The target is a glutaredoxin domain-containing protein from Bacillus.

Target sequence: MKKIITVYGSDNCQFCIMLKIWLEKNGIKYAMKDVNQNDVKIEFQTYNAQGIPLIIIKDLETRTEQKIVGFNEERLKNAIIK

Starting nanobody, numbered sequentially: QVQLQESGGGLVQPGGSLRLSCAASGFTFSDYMMNWVRQAPGEGREWVSSISSSGEYTYYADSVKGRFTIARDNVKNTLYLLMDSLKSDDTAVYYCARTGEDGYSSSNTYDSWGQGTQVTVSS

This is the structural model for those sequences.
């Protein structure tokens, strides 16, 4: 597919768990980065996001990047599937 | 006024089953993600399960996956939790909770709660 999806989150975060389930149910491939790891924490902080999960969607066709903070099914569907 | 009222709790033996219900009023139920959250004696609240506004997606904590089933009836404005294969560590007060408007990170998680219903699993 033409989108690269990266998720910054944690295994004990409710919305991160829900997001993973949603992505897998929709057949969407993604990379999970654990914000409890030092190098990931530094990387995550550069986005200045209000919390986790942080979803980075890179569209390879348009060469654009979208970020979504938190788990919102409608926003994710619109950004990834539509 | 948003109102959430749980029912269906009780005393059950290990391996038993219960069905919890949550009657919702004072808001458009079908617009909101709904949740079950439980609290065991002396512990913090633990997320159990969630269901999308339409019911299309269901989500479960690892501790209950395969044993509990969340469902909703958007005509009757009722949320359900079917609990099977109950264990003693499922003993808790179970709360029905509405997800806040945007489903953001943990700071915006739940904006309305029910009174809770007690589930006790004892041998």
């Amino acid at each position: 597919m033409k989108k690269i999806i990266t998720v910054y989150g944690s295994d004990n975060c409710q919305f991160c768990i829900m997001l993973k389930i949603w992505l897998e149910k929709n057949g969407i491939k993604y990379a999970m980065k654990d914000v409890n790891q030092n190098d990931v924490k530094i990387e995550f902080q550069t986005y200045n996001a209000q919390g986790i999960p942080l979803i980075i969607i890179k569209d390879l066709e348009t060469r654009t990047e979208q970020k979504i903070v938190g788990f919102n099914e409608e926003r994710l569907k619109n950004a990834i599937i539509k | 006024q948003v109102q959430l009222q749980e029912s269906g709790g009780g005393l059950v033996q290990p391996g038993g089953s219960l069905r919890l219900s949550c009657a919702a009023s004072g808001f458009t139920f079908s617009d909101y993600m709904m949740n079950w959250v439980r609290q065991a004696p002396g512990e913090g609240r633990e997320w159990v399960s969630s269901i999308s506004s339409s019911g299309e997606y269901t989500y479960y904590a690892d501790s209950v996956k395969g044993r509990f089933t969340i469902a909703r009836d958007n005509v009757k404005n009722t949320l359900y939790l079917l609990m099977d294969s109950l264990k003693s560590d499922d003993t808790a007060v179970y709360y029905c909770a509405r997800t806040g408007e945007d489903g953001y990170s943990s700071s915006n998680t739940y904006d309305s709660w029910g009174q809770g219903t007690q589930v006790t699993v004892s041998s």

Every structure and binding outcome described here is computed rather than measured.

## Mutant 1

What do the binder substitutions Y59F, D102N and Y110L do? The mutant underperforms the starting design in silico. In that design, Y59 in CDR2 lies against target M18, I21, W22 and F71 and hydrogen-bonds to target E73, while Y110 in CDR3 bonds to target Q14. Losing both hydroxyls may be costly, but the mutant cannot be placed reliably enough to tell.

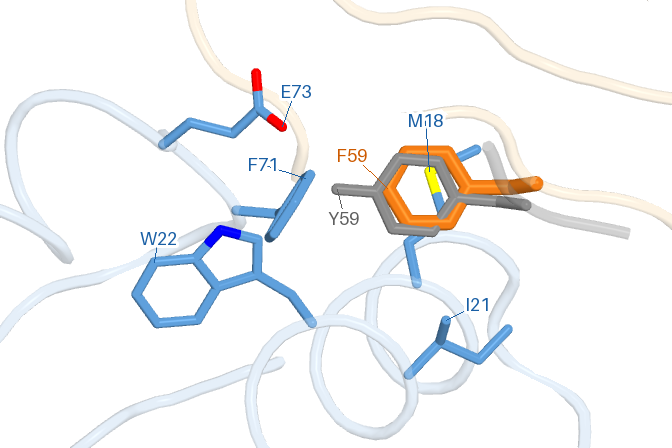
Y59F, with the old side chain gray, the new one orange, and target M18, I21, W22, F71 and E73 blue. Dashes in these pictures mark polar contacts in a single prediction; the description keeps to bonds found in a majority of the models.

## Mutant 2

How does S52M fare alongside D102T? Predicted affinity decreases sharply, and the starting design remains the incumbent. Binder S52 only grazes target E73, and D102 skims target F71 and N72. Methionine may be too bulky here, though no dependable complex emerges to show it.

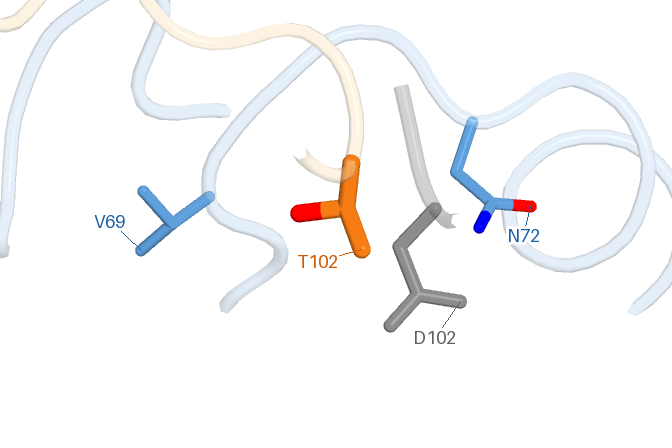
D102T beside target V69 and N72.

## Mutant 3

What happens with S52G and T99L? This mutant far outperforms the start in silico and becomes the incumbent. In CDR3, L99 meets target F15, where T99 had no lasting contact. G52 still grazes target E73, which binder M33 now packs against. Covering the aromatic ring and freeing space at 52 could both contribute.

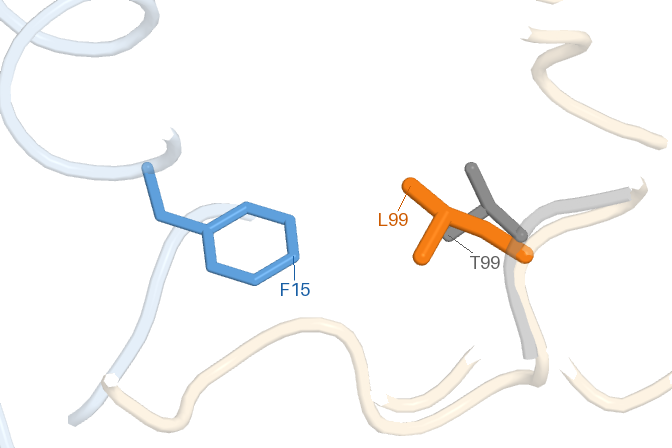
T99L beside target F15.

## Mutant 4

How does CDR2 respond to Y57Q and T58E? Predicted affinity decreases greatly. The incumbent's Y57 rests on target W22, K25, N26 and E73 and hydrogen-bonds to N26, while T58 bonds through its backbone to K25. The mutant's placement is uncertain, but glutamine probably cannot replace the ring's broad surface.

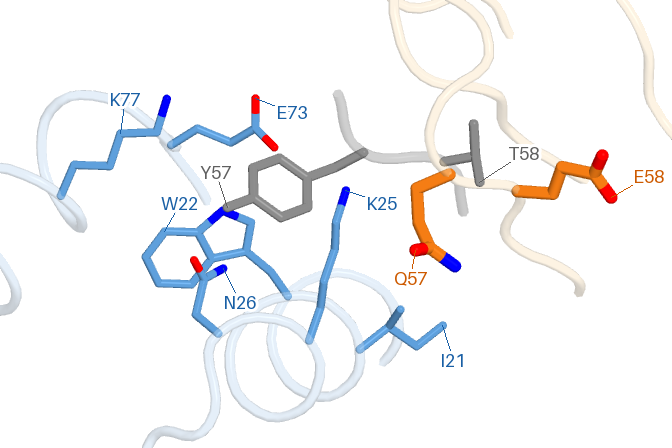
Y57Q and T58E near target W22, K25, N26 and E73.

## Mutant 5

What follows from Y59A with E101Y? The pair underperforms in silico. A59 merely brushes target I17, M18 and I21, giving up tyrosine's packing and its bond to target E73, and Y101 finds no stable partner. Binder W47 and S50 also lose their packing on target M18. New contacts from binder M33 and S53 apparently fail to compensate.

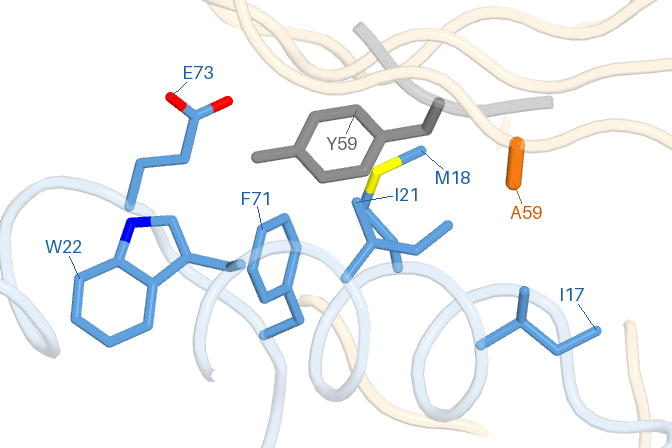
Y59A among target M18, I21, W22, F71 and E73.

## Mutant 6

Where do G52K, Y57M and L99Y lead? They bring a large decrease in predicted affinity, with no trustworthy binding geometry. Methionine lacks the ring and hydroxyl that Y57 offers the target helix. Lysine and tyrosine may also crowd target E73 and F15, respectively, but the three effects cannot be separated.

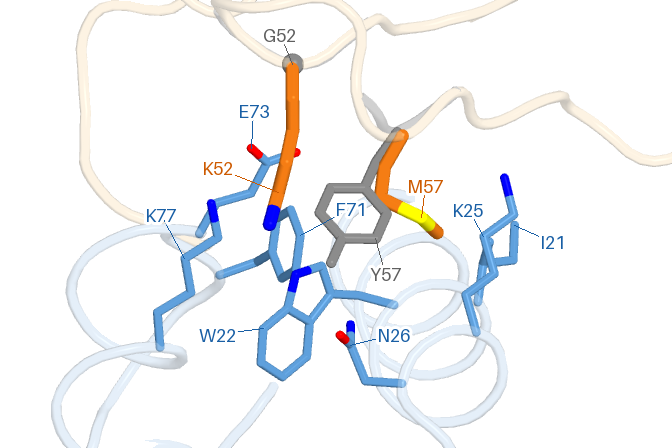
Y57M and G52K, laid onto the earlier design's pose, near target W22, K25, N26 and E73.

## Mutant 7

What does T58E do when paired with N108T? Predicted affinity is about unchanged, so the incumbent stays. E58 keeps the bond to target K25, as suits a backbone interaction, and T108 adds packing on target F15 without evident benefit. This points to Y57Q as the likelier problem in mutant 4.

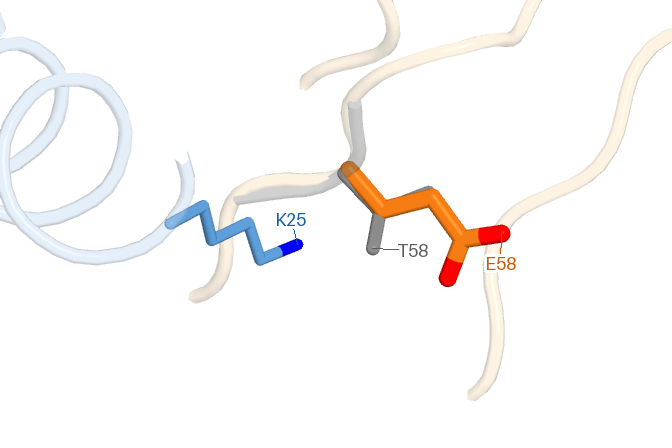
T58E beside target K25.

## Mutant 8

How do G52N, Y59F and S106Y perform together? They underperform by a wide margin in silico. N52 gains a hydrogen bond to target E73, but F59 loses its own, along with packing on target W22. Y106 trades a backbone bond with target I52 for contact with target Q50. Binder E56 loses its salt bridge to target K77 and sits near E73, where like charges may repel.

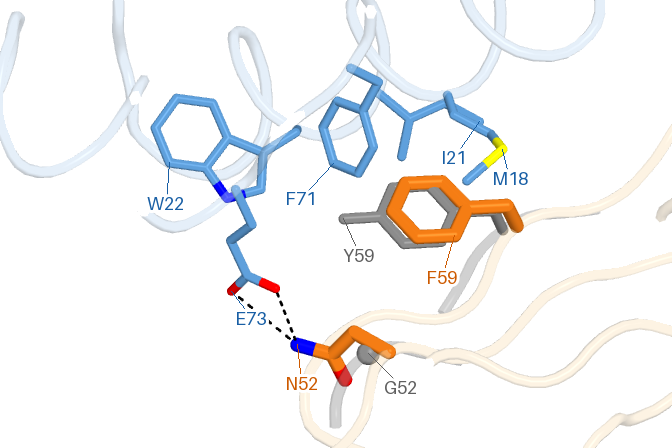
Y59F and G52N near target M18, I21, W22, F71 and E73.

## Mutant 9

What about Y57F with Y59R? Predicted affinity decreases steeply, and the mutant has no reliable placement. F57 lacks a hydroxyl to offer target N26, while R59 brings a flexible, charged chain to the mostly nonpolar patch around target M18. Either could be responsible.

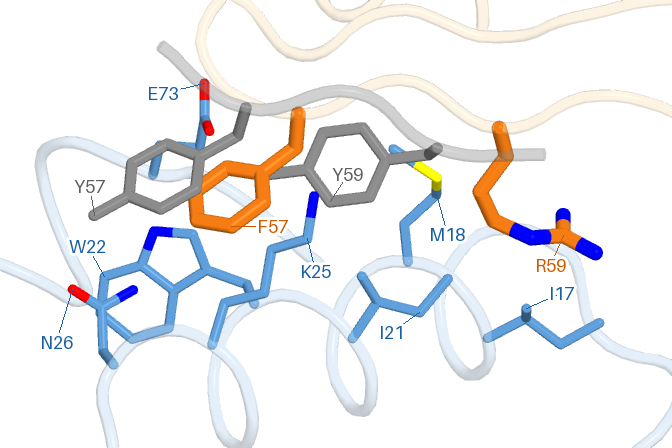
Y59R and Y57F near target M18, I21, W22, N26 and E73.

## Mutant 10

What is the effect of S50R and E101S? In silico, the mutant greatly underperforms the incumbent. Binder S50 sits against target M18, whereas E101 only skims target N72. Arginine plausibly overfills serine's space, although the modelled complex is too uncertain to confirm this.

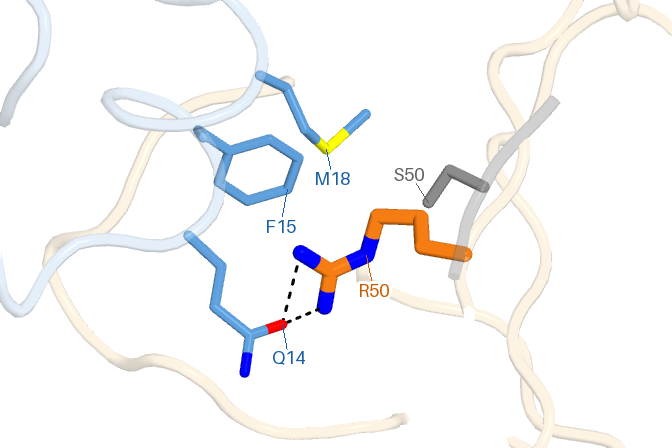
S50R near target Q14, F15 and M18.

## Mutant 11

How do the nonpolar substitutions S50L and S105I fare? A large decrease in predicted affinity follows, without a credible docking arrangement. Leucine should suit target M18 chemically, so this and mutant 10 suggest a size limit at binder position 50. S105I, at a site that lightly touched target F15, I52 and G70, may share the blame.

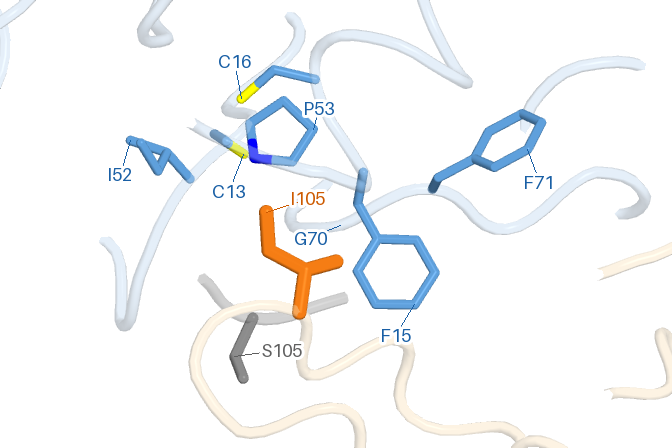
S105I near target C13, F15, I52 and G70.

## Mutant 12

What changes with E101Q and N108Q? The mutant performs on a par with the incumbent in silico and is not kept. Q101 loses a faint contact with target N72, and Q108 gains one with target F15. Both side chains appear peripheral.

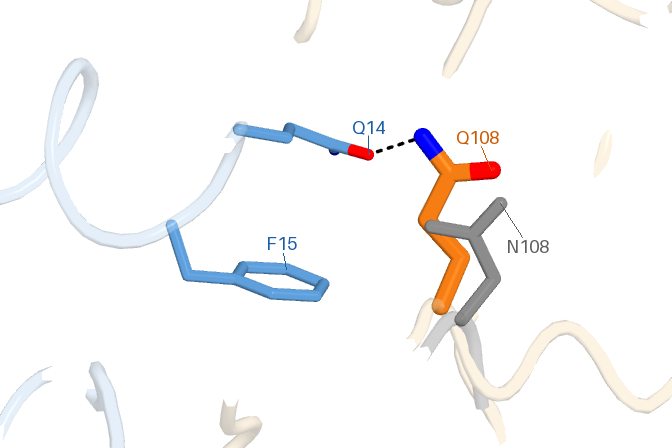
N108Q near target Q14 and F15.

## Mutant 13

What comes of E101D with S105E? Predicted affinity increases, and both substitutions carry forward. D101 has no persistent target contact, and E105 only brushes target Q14 and I52, where serine brushed F15, I52 and G70. These sparse contacts do not explain the gain.

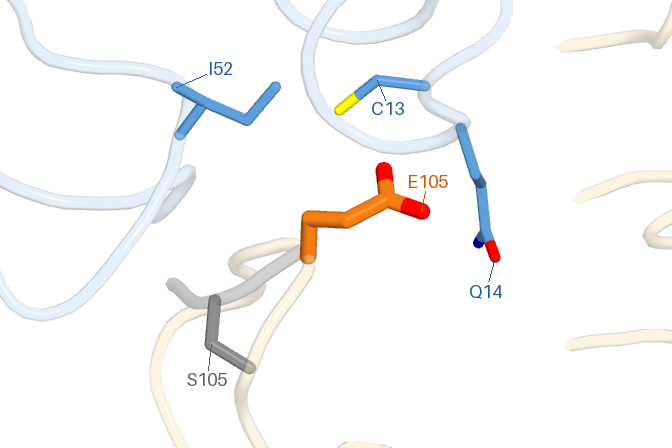
S105E near target C13, Q14 and I52.

## Mutant 14

How does the binder take Y32S and T109A? Predicted affinity holds roughly level, leaving the incumbent in place. Position 32 in CDR1 has no lasting target contact either way, and A109 packs against target F15 as threonine did. Binder Y59 loses its packing on target W22 at no apparent net cost.

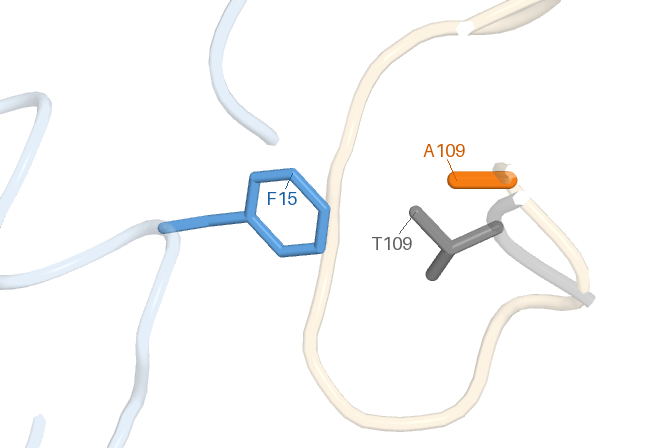
T109A beside target F15.

## Mutant 15

What if Y32S joins N35S and the reversion L99T? The combination outperforms the incumbent in silico and replaces it. S32 stays off the interface, and S35 drops a marginal contact with target Q14. T99 now packs against target F15, so leucine is unnecessary for that contact here. Binder D101 gains a backbone bond to target N72, perhaps because CDR3 settles differently.

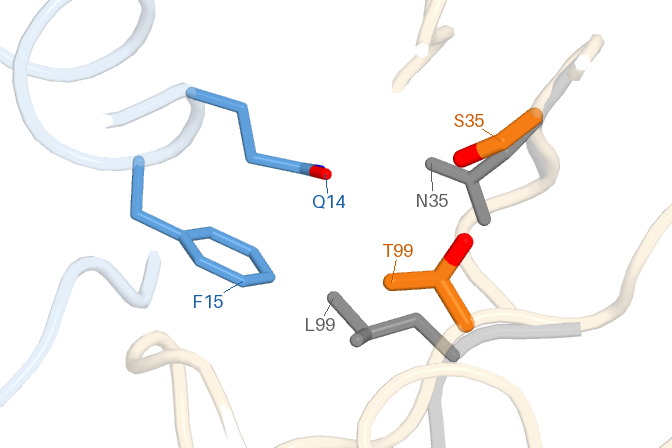
L99T and N35S near target Q14 and F15.

## Mutant 16

Where do G100K and E105T leave predicted affinity? It decreases. K100, like glycine, makes no sustained target contact. T105 exchanges packing on target F15 for target C13 and I52, and hydrogen-bonds to the I52 backbone. However, binder Y57 loses its packing on target K25, and D101 loses a backbone bond to target R75. These losses may outweigh the gains.

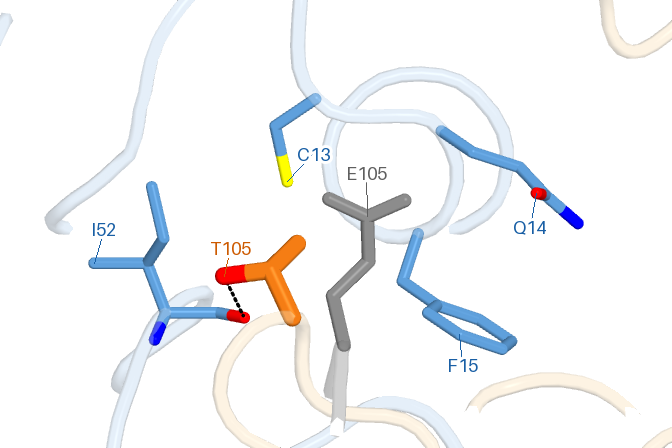
E105T near target C13, Q14, F15 and I52.

## Mutant 17

How do D102N and G103F compare with the incumbent? They underperform it heavily in silico. F103 keeps the backbone bond to target F71 and adds packing on target F15 and F71. Yet binder positions 101 and 102 both lose backbone bonds to target R75, and E105 stops packing on F15, suggesting that the new ring displaces the loop.

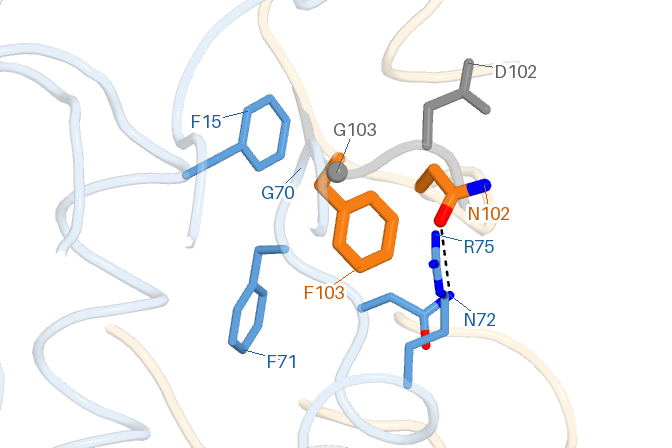
G103F and D102N near target F15, F71, N72 and R75.

## What the predictions favor

The best design is mutant 15, which carries Y32S, N35S, S52G, E101D and S105E and far outperforms the start in silico, with a confidently modelled interface.

Final sequence: QVQLQESGGGLVQPGGSLRLSCAASGFTFSDSMMSWVRQAPGEGREWVSSIGSSGEYTYYADSVKGRFTIARDNVKNTLYLLMDSLKSDDTAVYYCARTGDDGYESSNTYDSWGQGTQVTVSS

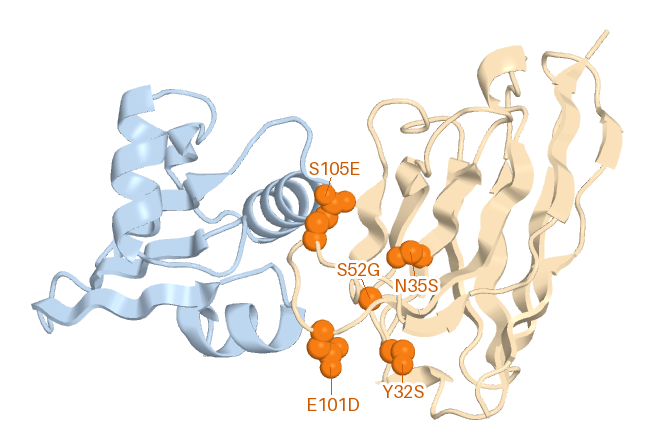
The final complex, with the target pale blue, the binder pale orange and side chains that differ from the start as orange spheres.

The predictions favor tyrosines at binder positions 57 and 59, whose rings cover the target helix from M18 to N26 while hydrogen-bonding to target N26 and E73. Binder M33, W47 and a small S50 surround target M18. Glycine appears to suit position 52, and acidic E56 pairs with target K77.

In CDR3, T99, E105 and T109 gather around target F15, Y104 lies across target Q50, G51, V69 and G70, and Y110 bonds to target Q14. The backbone of D101, D102 and G103 holds target F71, N72 and R75. Binder positions 58, 108 and 109 tolerate some variation.

The predictions disfavor replacing either CDR2 tyrosine or adding bulk at binder positions 50, 52 or 103, although each warning rests on combined substitutions. New contacts seem to offer little when they come at the expense of existing ones.